The starting design is a 66-residue helical minibinder that lays its second helix against an acyl carrier protein from the Terrabacteria group. All structures and outcomes here are model predictions, not experimental results.

Starting binder: HPIVDALYRTAFEIQREFDEYIARLEEAVGPGDEAGQREIKRKQDDFFPFDLLLLRAIRRLENALQ

Target: MDKKQIVFDKIKEIIIQELGVKPEKVLLNAALADDFGADSLDALELFNQIESEFLVSISDEAATKMKDVSDLVDYVLEHVNAKYFG

This is the structural model for those sequences.
Amino acid sequence: MDKKQIVFDKIKEIIIQELGVKPEKVLLNAALADDFGADSLDALELFNQIESEFLVSISDEAATKMKDVSDLVDYVLEHVNAKYFG
Amino acid sequence: HPIVDALYRTAFEIQREFDEYIARLEEAVGPGDEAGQREIKRKQDDFFPFDLLLLRAIRRLENALQ
């Protein structure tokens, strides 16, 4: 299983847990606001959980640009410590 | 902390006022007015990052006061 799939699977878990979205709806191109109905508070909490899981810091600039699941996955892949993957 | 509570209340009032503004626009713009609907969507897209940054700033203040 490649690193992108590992990160996607964990982010999917977090999205399901935080937003209550059905698993089959969590696709890479799914928009947080438009497809999951996430408001700004939802996004704040979601980003907090991602930061905690992967031990990354999401800057304000990055946070405002994150619109779909792939944006989250790509950001984590770019910033996560390689040790996360073992 | 009462100051943090007041900041969150203000942020939520801003959100409510924005929602009411959008609702009035949607009443004026019918579902068949594609240009009007795109403008409403643009306003929502512009508001979302502002509201997110406001909430993140309040969270930082909350953490700093602990």

In the middle of the interface, binder F48, L52 and L55 cover the target's D39 to L44 stretch. Around them, binder K41, R56, R59 and R60 pair with acidic side chains. Below, target residues are always identified as such, and all others are the binder's. Each candidate is built from and compared with the reference, the best design so far.

The first candidate is F48→H/L53→T/R56→V. F48 rests on target D39, S40 and A43, L53 lies against target D60 and T64, and R56 forms a salt bridge with target D60. This binder is predicted to bind far more loosely. It has no reliable placement, plausibly because three contacts are disturbed at once.

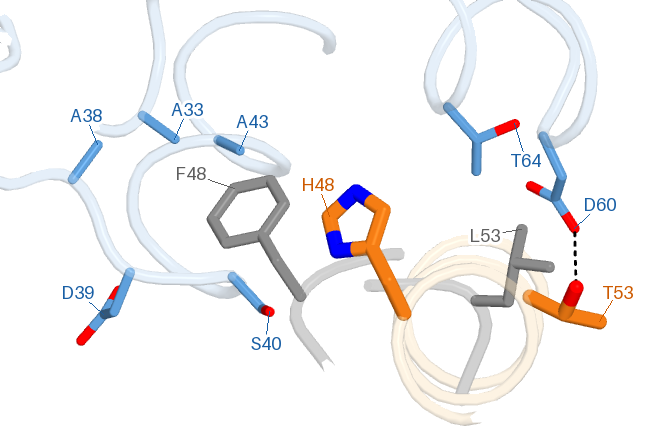
F48→H and L53→T near target D39, S40, A43, D60 and T64, with old side chains gray, new ones orange and target residues blue. Throughout, dashed lines are the polar contacts of just the one model drawn; the description keeps to bonds found in a majority of the models.

H1→N/Q15→K changes the N-terminus and a helix 1 position, neither in steady contact with the target. The predicted interface becomes stronger, and this is the new reference. The new residues also stay off the target, so contacts don't explain the gain.

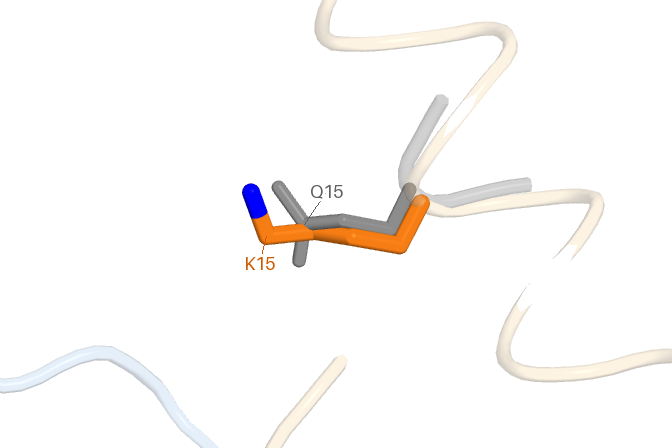
Q15→K, with no target residue close enough to draw.

F48→Q/L52→H/R59→K replaces the phenylalanine, the leucine on target A43, L44, F47 and A63, and the arginine paired with target E45. With these in place, the binder is expected to fall far short of the reference. It docks differently, with Q48 hydrogen-bonding to target Q49, H52 only grazing the surface and K59 free. Two polar replacements probably leave too little to hold the hydrophobic patch.

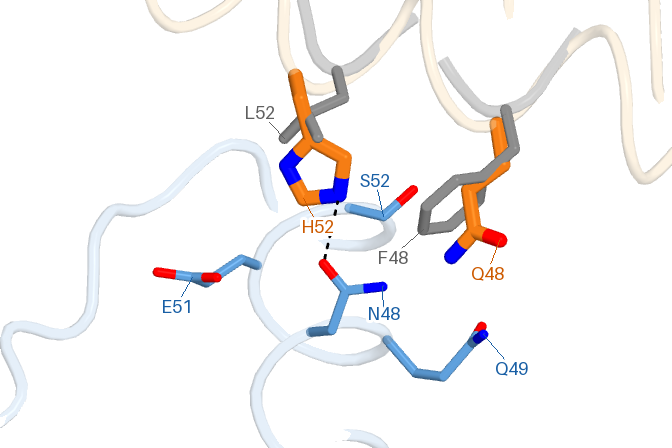
F48→Q and L52→H on superimposed binders, near target N48, Q49, E51 and S52.

D51→P/L52→F/R60→F alters that same leucine, a hydrogen bond to target S40 and a salt bridge to target D60. Predicted binding is much looser, and no dependable pose emerges. A mid-helix proline, extra bulk and a lost charge could each contribute.

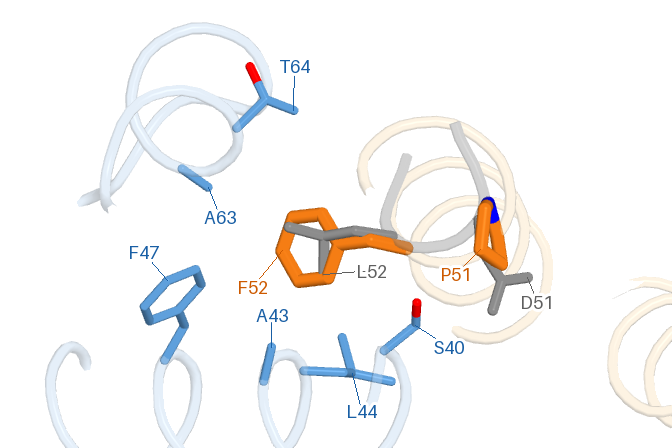
L52→F and D51→P near target S40, A43, L44, F47 and A63.

In P49→D/D51→N/L54→A, the proline touches target T64, the aspartate hydrogen-bonds to target S40, and the leucine has no steady partner. The modelled interface strengthens, so all three mutations carry forward. D49 keeps the contact with target T64 and adds a salt bridge to target K67. N51 touches target S40 without the hydrogen bond, and F48 now reaches target A33. The new ion pair and the removal of a helical proline are likely contributors, though neither is isolated.

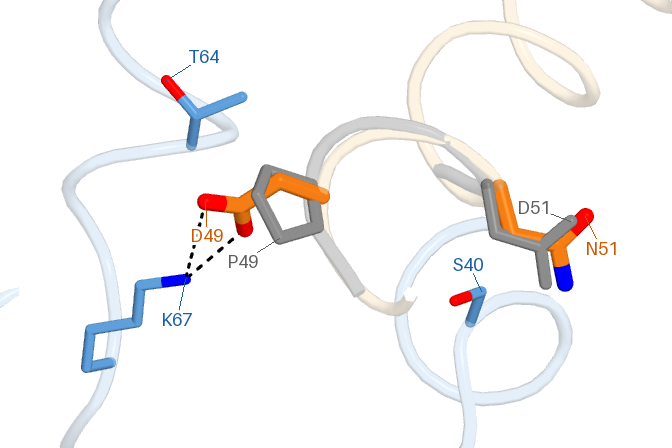
P49→D and D51→N beside target S40, T64 and K67.

P2→E/Y21→F/F48→H combines two noncontacting positions with the ring on target A33, D39, S40 and A43. This binder is predicted to underperform the reference. The pose shifts, putting H48 against target N48 with a hydrogen bond to target E51. Histidine may be too polar for the original site.

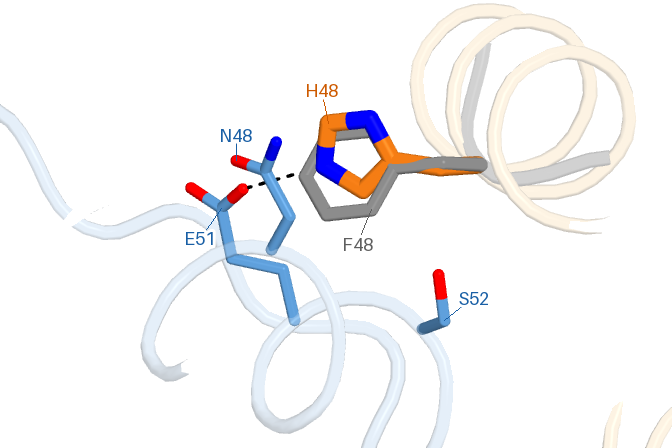
F48→H on superimposed binders, near target N48, E51 and S52.

K41→H/L52→N/R59→N replaces the salt bridges to target D34 and E45, along with the leucine on target A43, L44 and A63. The candidate is computed to bind far more loosely and finds no convincing position. Placing an amide on a nonpolar patch while removing two ion pairs is probably too costly.

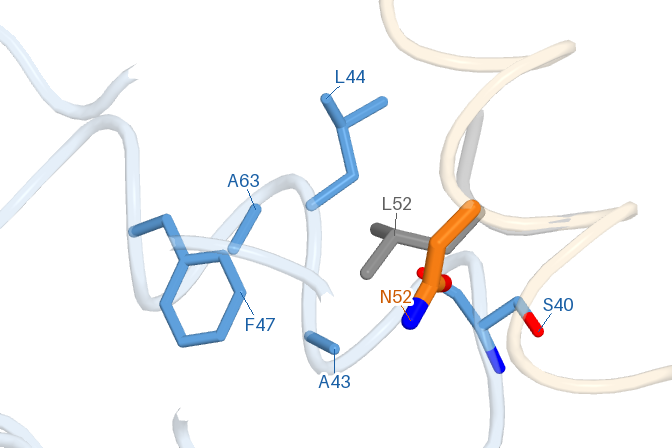
L52→N overlaid on the reference pose, near target A43, L44, F47 and A63.

D49→S/R56→E/R59→K changes the partners of target K67, D60 and E45, respectively. Under these mutations, the predicted interface becomes much weaker. S49 and K59 make only glancing contact, and F48 and L52 both lose target A43. E56 sits beside target D60, suggesting that repulsion has replaced attraction.

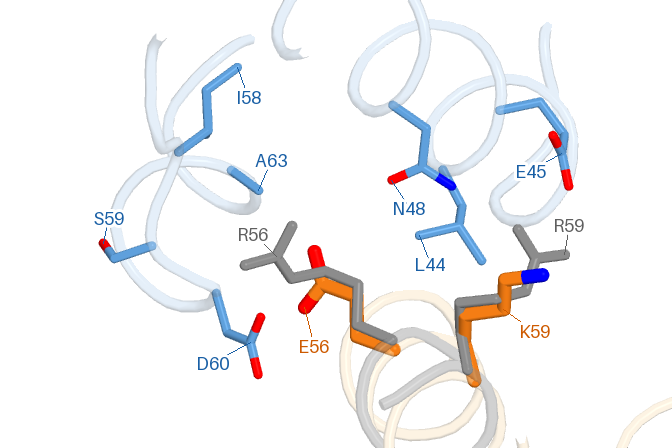
R56→E and R59→K near target L44, E45, I58 and D60.

Y21→F/A35→E/R59→N involves two positions off the interface and the arginine paired with target E45. The binder is predicted to outperform the reference and takes its place. N59 lies against target L44 and hydrogen-bonds to target N48. L52 regains target F47, while R56 loses some packing against target D60 but keeps its salt bridge. A short amide may suit this spot, although the other mutations could share the credit. The bridge to target E45 appears dispensable.

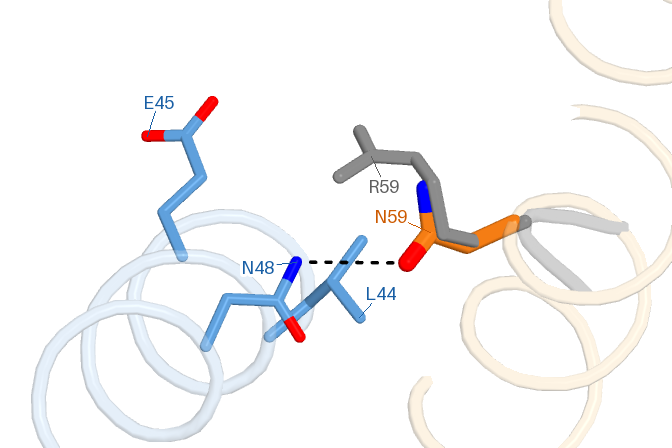
R59→N beside target L44, E45 and N48.

F12→Y/L55→I changes two residues touching target L41, with L55 also on target S40. Binding is expected to be far looser. Y12 leaves the target, and although I55 reaches target L44 and a few other contacts appear, L52 and R56 both lose that leucine and N59 loses its hydrogen bond. The added hydroxyl or the β-branched isoleucine may disturb a close fit.

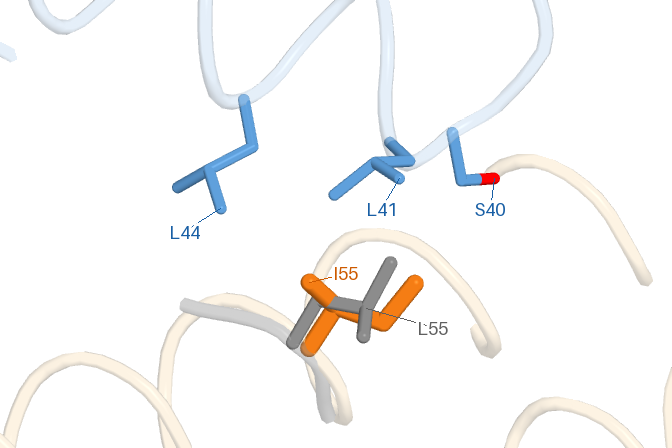
L55→I beside target S40, L41 and L44.

K41→Y/D49→H/R56→A swaps out the partners of target D34, K67 and D60, with R56 also hydrogen-bonding to the backbone of target I58. The computed interface weakens greatly. Y41 hydrogen-bonds to target D34 and H49 to the backbone of target T64, while A56 hardly reaches the surface. These bonds apparently cannot replace three salt bridges and the arginine's packing.

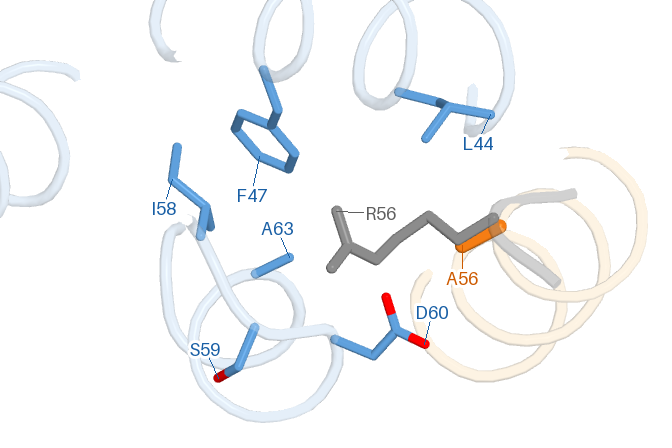
R56→A near target L44, I58, D60 and A63.

L52→F/L53→K/L55→F replaces the central leucine, its neighbor on target D60 and T64, and the one on target S40 and L41. The modelled binder trails the reference by a wide margin. Both rings touch more of the target and K53 stays on target D60, but D49 loses its bridge. R56 leaves target A63 and picks up target E51. The larger side chains may be displacing their neighbors.

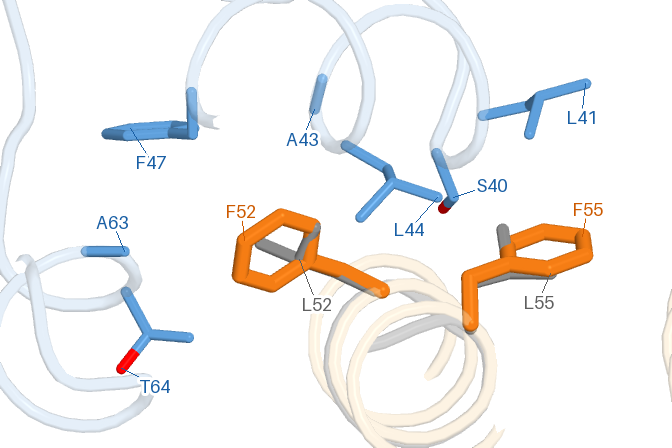
L52→F and L55→F near target S40, L41, L44, F47 and T64.

F48→K/L55→M changes two hydrophobic residues that flank target S40. Predicted binding is much looser. K48 ends up near target K67, M55 no longer touches target L41, and the bridge from K41 to target D34 disappears. Lost ring packing and like-charge repulsion are reasonable suspects.

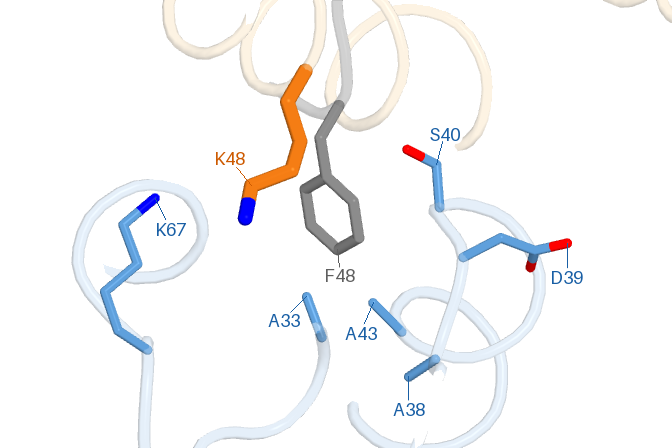
F48→K near target A33, D39, S40, A43 and K67.

K41→H/F48→Q replaces the lysine paired with target D34 and the ring spanning target A33, D39, S40 and A43. The interface is expected to weaken. H41 has no lasting contact, and Q48 retains only the backbone hydrogen bond to target S40. That bond alone seems unable to make up for the lost packing and ion pair.

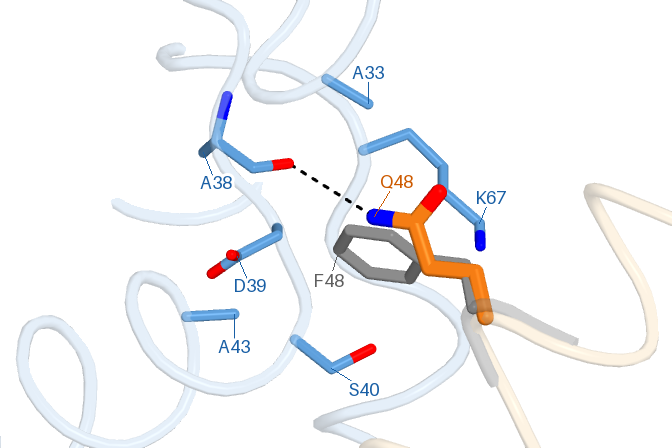
F48→Q near target A33, D39, S40 and A43.

T10→S/E17→D/E20→A changes three helix 1 residues with no steady target contact. In the prediction, this binder roughly matches the reference, which is retained. The replacements also stay clear of the target, which probably explains the tolerance.

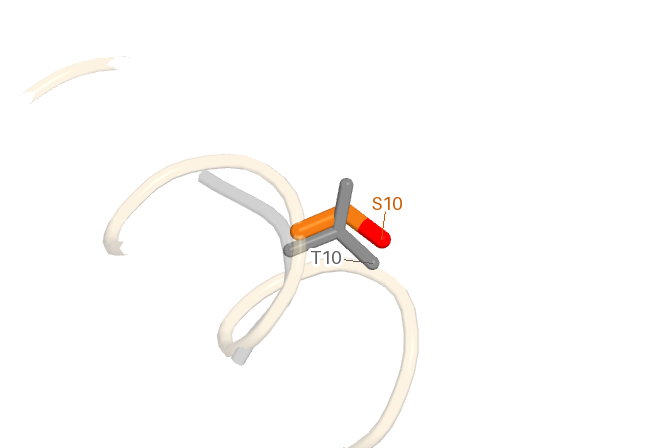
T10→S, with no target residue close enough to draw.

D49→E/L52→Y lengthens the partner of target K67 and enlarges the residue on target A43, L44, F47 and A63. The candidate is predicted to bind far more loosely. Y52 covers the same patch, but E49 makes no salt bridge, and R56 again trades target A63 for target E51. The resemblance to the F52/K53/F55 candidate suggests that a ring at position 52 crowds the site.

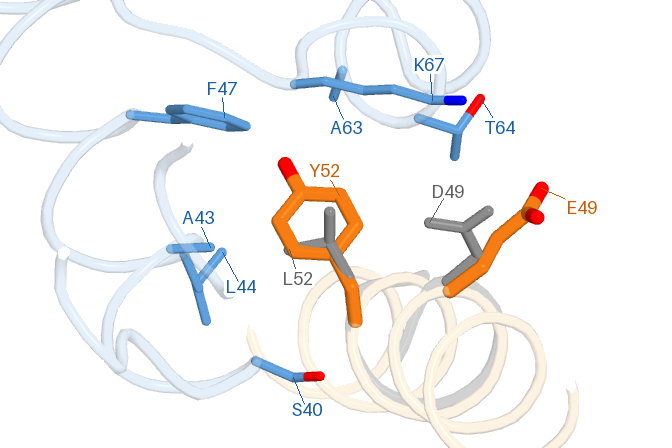
L52→Y and D49→E near target A43, L44, F47, A63 and K67.

F48→Y/L52→V/R60→E alters both hydrophobic residues on target A43 and reverses a charge paired with target D60. The modelled interface becomes much weaker. The binder settles differently, with Y48 on target N48 and E51, and neither V52 nor E60 engaged. A smaller central side chain, an added hydroxyl and an acid facing an acid could all disfavor the original pose.

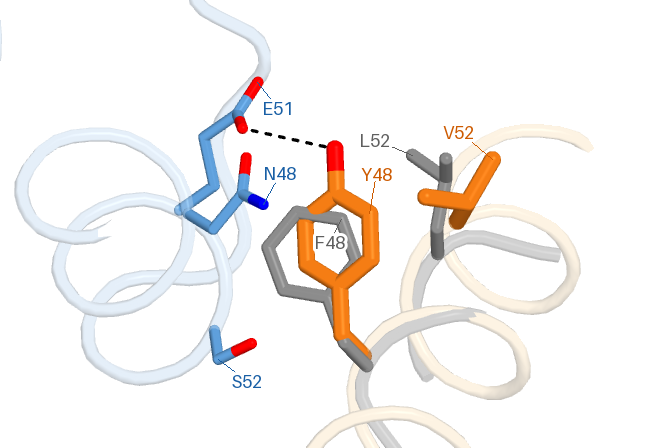
F48→Y and L52→V on superimposed binders, near target N48, E51 and S52.

The best design overall carries H1→N/Q15→K/Y21→F/A35→E/P49→D/D51→N/L54→A/R59→N. It is predicted to bind far better than the starting design, with a confidently modelled interface.

Its sequence: NPIVDALYRTAFEIKREFDEFIARLEEAVGPGDEEGQREIKRKQDDFFDFNLLALRAINRLENALQ

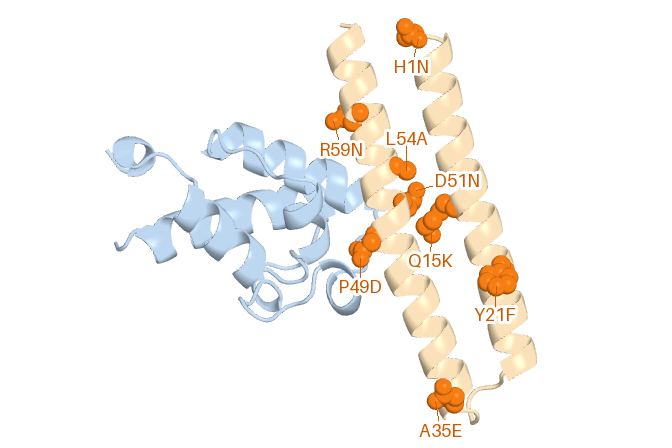
The whole final complex, with the target pale blue, the binder pale orange and side chains that differ from the start as orange spheres.

For this target, the predictions favor a helix with a closely fitted hydrophobic center. That means phenylalanine at 48 over target A33, D39, S40 and A43, and leucine at 52 on target A43, L44, F47 and A63. L55 and F12 cover target L41, and L53 lies against target D60 and T64.

Around that center, they favor complementary charges: arginines at 56 and 60 for target D60, lysine at 41 for target D34, and aspartate at 49 for target K67. Neutral asparagines fit at 51 and 59.

They disfavor polar or charged replacements at 48, polar, smaller or aromatic ones at 52, a short or acidic residue at 56, and proline within the binding helix. Since the mutations all come in groups, these preferences are inferences, best supported at 48, 52 and 56, where every candidate with a replacement is predicted to fare worse.